# Side-chain swaps in a minibinder against a DUF7446 family protein

The target is a DUF7446 family protein from Alcaligenaceae.

Target sequence: MPNAKHPFRLAMSPLTRTIFAGRIRQREGYAKAVGVRHDVTADFYACLIQMAESHSGEFTITANGRPAYDVIVRARTQDAKP

Starting minibinder: NNDDWEIEVFYKREGNRIRLRIRLRVDGEEFEGRAVVEVDEDGIIRKILHFELKADSLSEEQKRNILLFAVSLAAQ

All structures and binding effects described here come from computational prediction rather than laboratory experiment.

## Round 1: Asp42 to Leu

Following Asp42 to Leu, the complex shows improved predicted binding. In this binder loop, aspartate hydrogen-bonds to the target's Asn64, whereas leucine rests against target Ala63 and Tyr69, a patch that probably suits a nonpolar partner. Nearby, binder Asp40 gains a hydrogen bond to that tyrosine. The variant becomes the parent, the design on which further swaps are made.

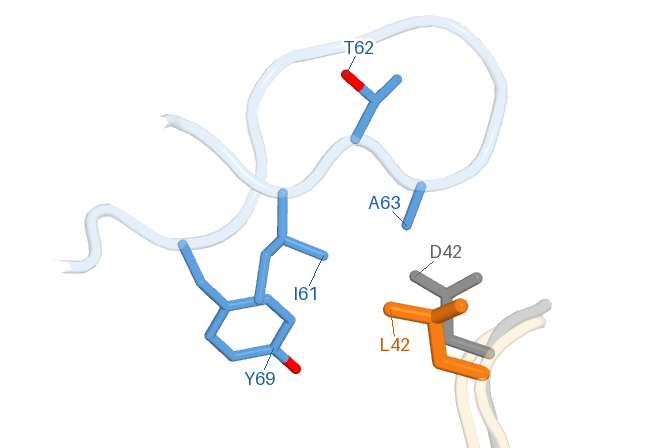
Asp42 to Leu near target Ala63 and Tyr69, with the old binder overlaid on the new pose, the old side chain gray, the new one orange and target residues blue. The close-ups each come from a single predicted structure, whose polar contacts are dashed; the discussion ignores those that don't recur across predictions.

## Round 2: Glu8 to Ile

The predicted affinity of the Glu8 to Ile variant comes out behind the parent's. Both side chains reach from the binder's first strand to target Tyr30 and Lys32, but only glutamate hydrogen-bonds to the tyrosine. Losing that bond, and a negative charge beside the lysine, may explain the drop. Glu8 stays.

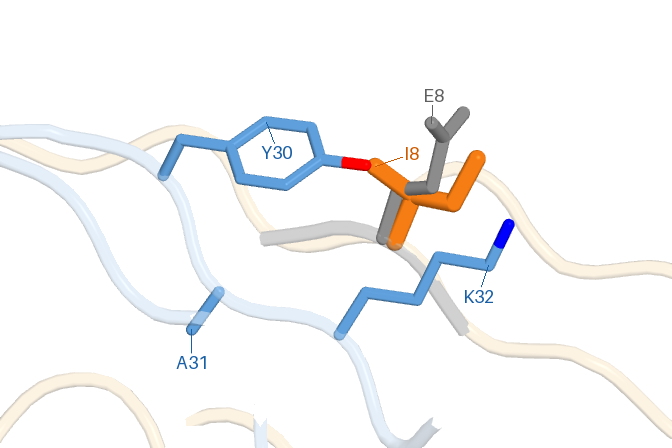
Glu8 to Ile beside target Tyr30 and Lys32.

## Round 3: Glu8 to Asn, Tyr11 to Leu, Glu41 to Tyr

Glu8 to Asn, Tyr11 to Leu and Glu41 to Tyr versus the parent: a large predicted advantage to the parent. Asn8 touches only target Tyr30. Leu11 loses the tyrosine's hold on target Gln26, Gly29 and Tyr30, while loop residue Tyr41 leaves target Ala63 and Asn64 and merely grazes Arg66. The binder also shifts position. No swap can be blamed alone, and none is kept.

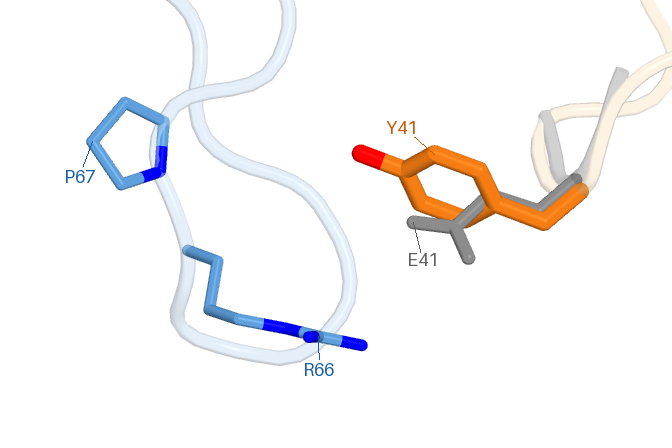
Glu41 to Tyr near target Arg66 and Pro67, with the old binder overlaid on the new pose.

## Round 4: Leu42 to Asn

Per the model, Leu42 to Asn probably impairs recognition of the target. Asparagine still meets target Ala63 but not Tyr69, and binder Asp40 loses its bond to that tyrosine. The two side chains are similar in size, which suggests that leucine's nonpolar character matters. Leu42 remains.

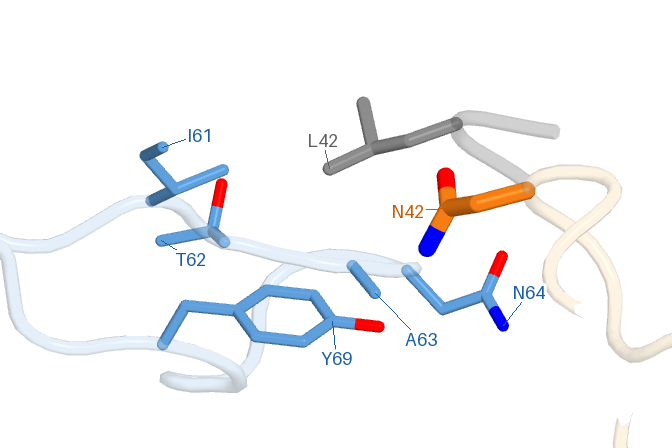
Leu42 to Asn near target Ala63, Asn64 and Tyr69.

## Round 5: Val9 to Leu, Phe69 to Tyr, Leu73 to Asn

When Val9 to Leu, Phe69 to Tyr and Leu73 to Asn are introduced, the modelled complex is about as tight as before. Leu9 keeps its backbone bond to target Ala31 and adds packing there. On the binder's helix, Tyr69 meets target Ala11, Pro14 and Phe20 as phenylalanine does, while Asn73 gives up leucine's contact with target Ile24 and Ala31. Gains and losses may cancel. The parent stands.

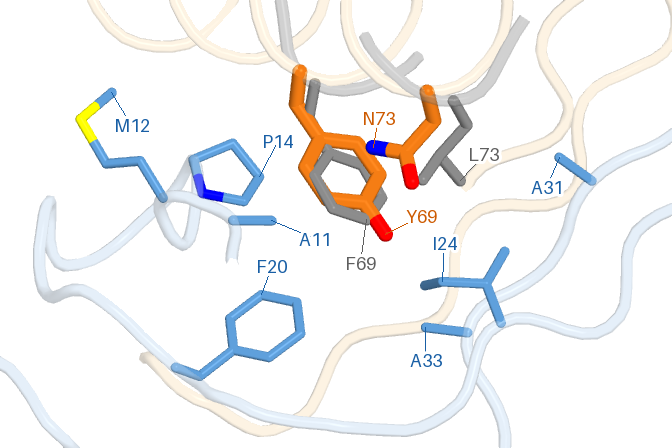
Phe69 to Tyr and Leu73 to Asn among target Ala11, Pro14, Phe20, Ile24 and Ala31.

## Round 6: Phe69 to Met

Following Phe69 to Met, the complex shows impaired predicted binding. Phenylalanine spans target Ala11, Pro14 and Phe20, but methionine holds only Pro14. A broad ring probably covers this nonpolar surface better than a flexible chain, consistent with tyrosine preserving those contacts. Phe69 is retained.

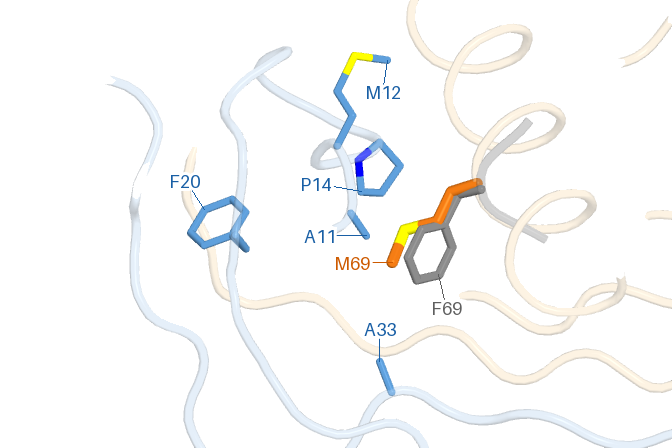
Phe69 to Met facing target Ala11, Pro14 and Phe20.

## Round 7: Leu42 to Ser

Set against the parent, the Leu42 to Ser variant falls behind in computed affinity. Serine only brushes target Ala63, Ala68 and Tyr69, apparently too short and polar to replace leucine's packing. Leucine, now favored over aspartate, asparagine and serine, stays.

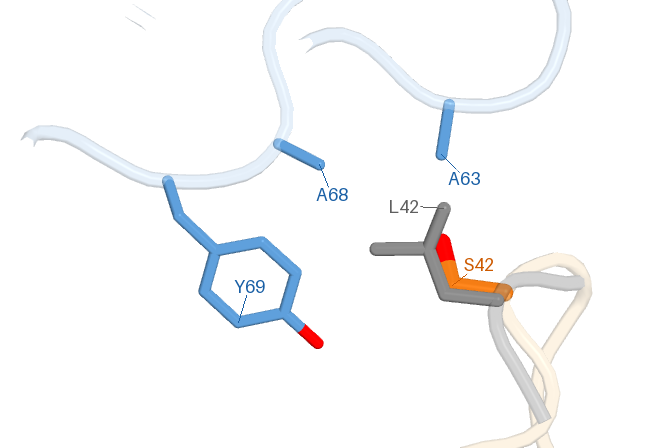
Leu42 to Ser near target Ala63, Ala68 and Tyr69, with the old binder overlaid on the new pose.

## Round 8: Trp5 to Phe

Trp5 to Phe versus the parent: the predicted advantage goes to the parent. From the first strand, either ring touches target Pro14, Leu15, Phe20 and Arg37, and the backbone bond to Arg37 survives. The contacts therefore do not explain the loss, though the larger tryptophan may bury more surface. Trp5 stays.

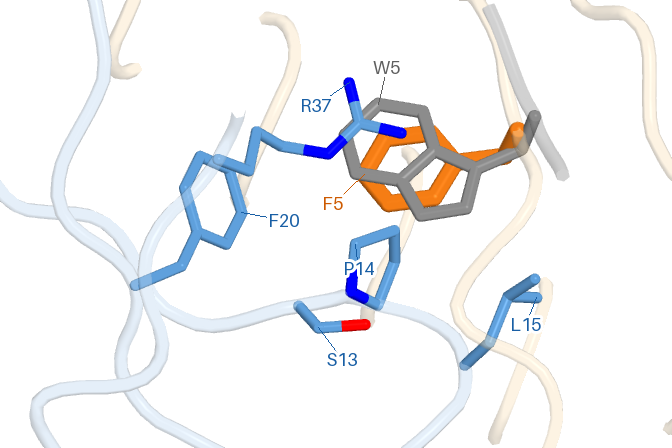
Trp5 to Phe among target Pro14, Leu15, Phe20 and Arg37.

## Round 9: Tyr11 to Val

According to the model, Tyr11 to Val probably weakens recognition. Valine preserves the strand's backbone pairing with target Gly29 and still lies against it, but loses both the hydrogen bond to target Gln26 and the packing on Tyr30. Either loss could matter. The swap is dropped.

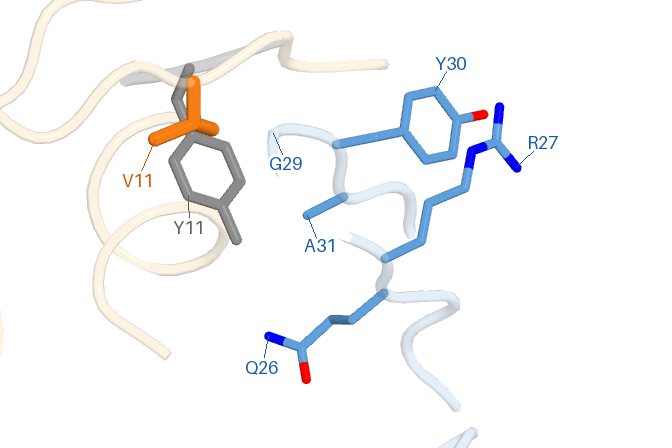
Tyr11 to Val near target Gln26, Gly29 and Tyr30.

## Round 10: Val9 to His

When Val9 to His is introduced, the predicted complex is much weaker. Histidine keeps the backbone pairing with target Ala31 and even adds packing and a side-chain hydrogen bond there, so its own contacts do not account for the result. Burying a polar ring between the paired strands may be costly. Val9 remains.

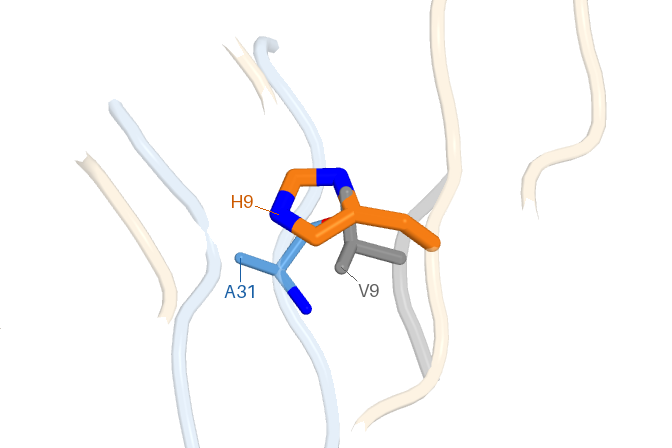
Val9 to His beside target Ala31.

## Round 11: Tyr11 to Phe

Following Tyr11 to Phe, predicted binding is essentially unchanged. Removing the hydroxyl ends the bond to target Gln26, but the ring still covers target Gly29 and Tyr30. Together with the valine result, this suggests that the ring matters more than that hydrogen bond. The parent keeps Tyr11.

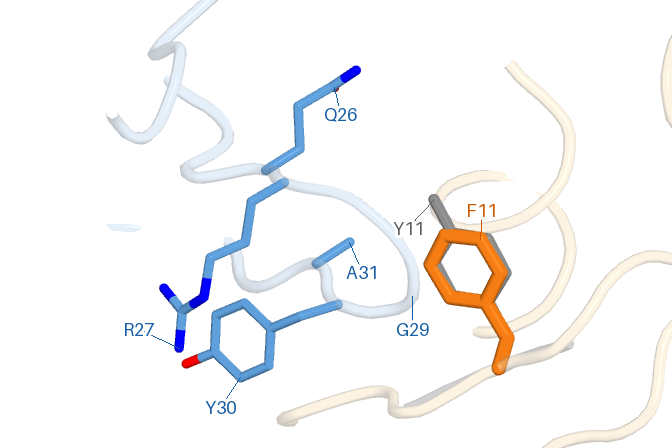
Tyr11 to Phe near target Gln26, Gly29 and Tyr30.

## Round 12: Asn2 to Pro, Ile7 to Val, Ile66 to Phe

With Asn2 to Pro, Ile7 to Val and Ile66 to Phe, predicted affinity comes out ahead of the parent's. Before and after, position 2 skims target Leu15 and Thr16, and position 7 skims target Ala31 to Ala33. On the helix, Phe66 inherits isoleucine's contacts with target Pro14 and Leu15. Binder Val9 and Phe69 gain packing on target Ala31 and Ala33, respectively, hinting at a snugger fit, though no single swap can be credited. All three enter the new parent.

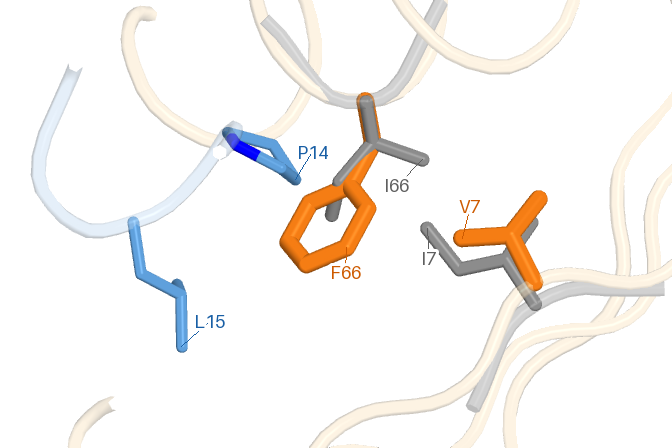
Ile7 to Val and Ile66 to Phe near target Pro14 and Leu15.

## Round 13: Val9 to Arg

Val9 to Arg versus the parent: the prediction favors the parent by a wide margin. Valine pairs with target Ala31 and nestles against it, but with arginine the model finds no reliable placement for the binder. As histidine suggested, this site seems to tolerate bulky polar groups poorly. The swap is discarded.

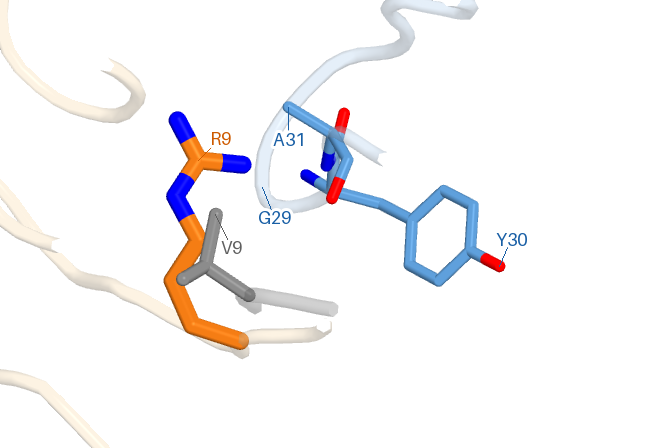
Val9 to Arg near target Gly29, Tyr30 and Ala31.

## Round 14: Glu8 to Tyr, Leu42 to Glu, Phe66 to Leu

Per the model, combining Glu8 to Tyr, Leu42 to Glu and Phe66 to Leu probably impairs recognition severely. Tyr8 extends its packing to target Val34 but forfeits the hydrogen bond to Tyr30. Glu42 brings a charge to target Ala63 and Tyr69, and Leu66 keeps target Pro14 while losing Leu15. The first two changes echo earlier losses, but their shares cannot be separated. The parent stands.

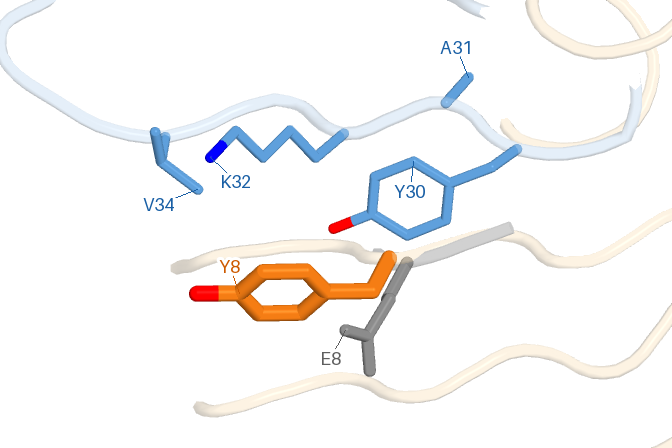
Glu8 to Tyr beside target Tyr30, Lys32 and Val34.

## Round 15: Gln76 to Leu

When Gln76 to Leu is introduced, the modelled complex is neither clearly tighter nor weaker. The binder's last residue still leans on target Arg9 but no longer hydrogen-bonds to it. A bond at a chain end, where water can compete, may be worth little. Gln76 stays.

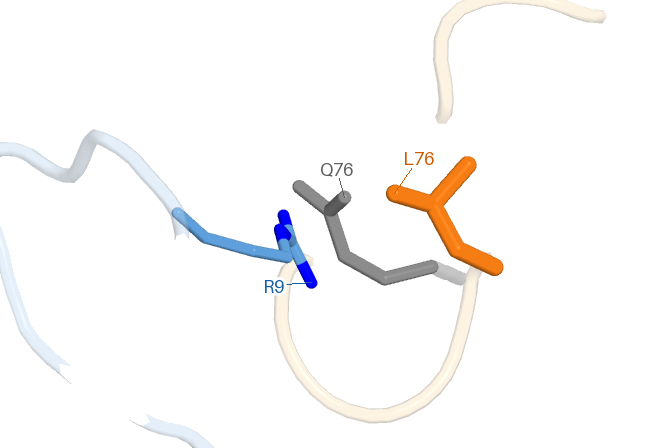
Gln76 to Leu beside target Arg9.

## Round 16: Tyr11 to Met, Glu41 to Lys, Phe66 to Tyr

Following Tyr11 to Met, Glu41 to Lys and Phe66 to Tyr, the complex shows poorer predicted binding. Met11 touches target Gly29, Tyr30 and Ala31 without bonding to Gln26. Lys41 loses glutamate's hydrogen bonds with target Asn64 and its contact with Ala63, while Tyr66 lets go of target Leu15. Any of these could contribute, and none is carried forward.

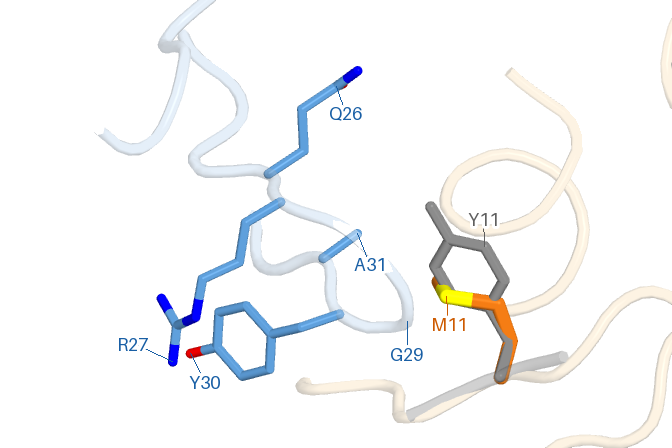
Tyr11 to Met near target Gln26, Gly29, Tyr30 and Ala31.

## Round 17: Arg46 to Phe, Phe66 to Leu, Phe69 to Ile

With Arg46 to Phe, Phe66 to Leu and Phe69 to Ile, computed affinity falls far behind the parent's. Strand position 46 makes no lasting target contact either way. Leu66 loses target Leu15 and scarcely reaches Pro14. Ile69 keeps target Pro14 but trades Ala11, Phe20 and Ala33 for Met12 and Ser13. Removing both helix rings plausibly hollows out the interface, though no swap is isolated. The parent is retained.

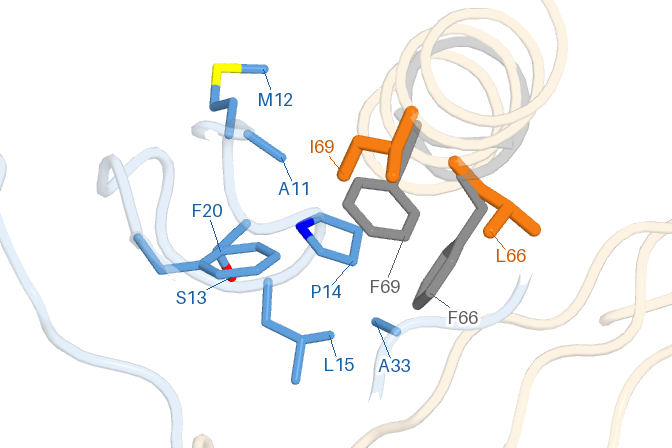
Phe66 to Leu and Phe69 to Ile near target Ala11, Pro14, Leu15 and Phe20.

## Round 18: Leu68 to Arg

Leu68 to Arg versus the parent: the predicted advantage goes to the variant. Neither side chain at this helix position steadily touches the target. Elsewhere, binder Asp3 gains a hydrogen bond to target Ser13, contact with Thr16 and a salt bridge to Arg37, while binder Phe66 loses target Leu15. The effect appears indirect, and the contacts do not reveal how it arises. Arg68 joins the parent.

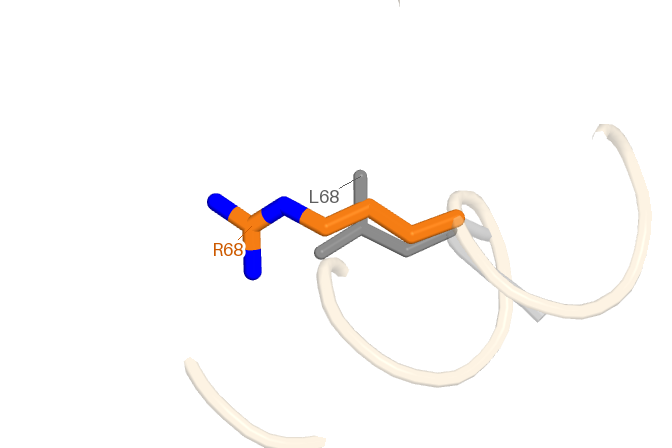
Leu68 to Arg, with no target residue close enough to be drawn.

## Round 19: Val26 to Trp, Asn65 to Glu, Leu73 to Tyr

According to the model, Val26 to Trp, Asn65 to Glu and Leu73 to Tyr together probably weaken recognition greatly. Trp26, on the second strand, touches target Leu15 as valine does. Glu65 keeps target Pro14 and adds a salt bridge to Arg17, while Tyr73 trades target Ala31 for Ala33. Binder Asp3 loses its recent gains. The larger rings may crowd the interface, but the cause is unresolved. The swaps are dropped.

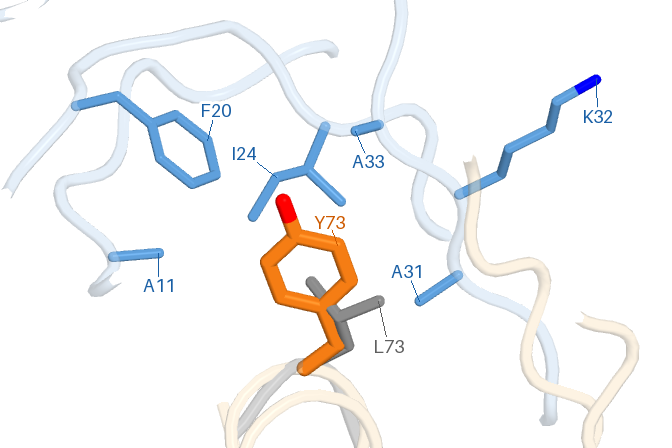
Leu73 to Tyr near target Ile24, Ala31 and Ala33.

## The resulting design

The best design comes from round 18 and carries Asn2 to Pro, Ile7 to Val, Asp42 to Leu, Ile66 to Phe and Leu68 to Arg. It is predicted to bind far better than the start, with a confidently modelled interface.

Final sequence: NPDDWEVEVFYKREGNRIRLRIRLRVDGEEFEGRAVVEVDELGIIRKILHFELKADSLSEEQKRNFLRFAVSLAAQ

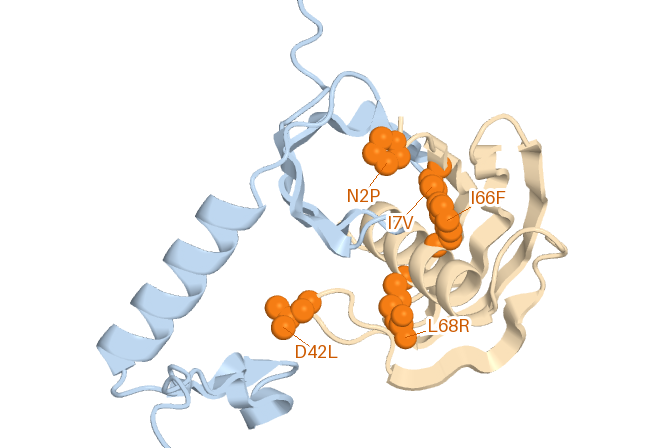
The whole final complex, with the target pale blue, the binder pale orange and side chains that differ from the start as orange spheres.

## What this target wants from a binder

The predictions favor a binder strand that pairs, backbone to backbone, with target Gly29, Ala31 and Ala33. Along it, they favor glutamate at position 8 beside target Tyr30 and Lys32, a modest nonpolar side chain at 9, and tyrosine or phenylalanine at 11.

Around target Pro14 and Phe20, the model prefers broad rings: tryptophan at binder position 5 and an aromatic residue at 69. Phenylalanine at 66 also fits, although it is only tested alongside other swaps. Target Ala63 and Tyr69 favor leucine at binder position 42. Arginine at 68 is preferred to leucine, apparently indirectly.

The predictions argue against histidine or arginine at 9, polar residues at 42, isoleucine at 8, and smaller or non-aromatic replacements for the rings at 5, 11 and 69. Side-chain hydrogen bonds to target Gln26 and Arg9 appear dispensable, so preserving ring packing and the bond to target Tyr30 should take priority.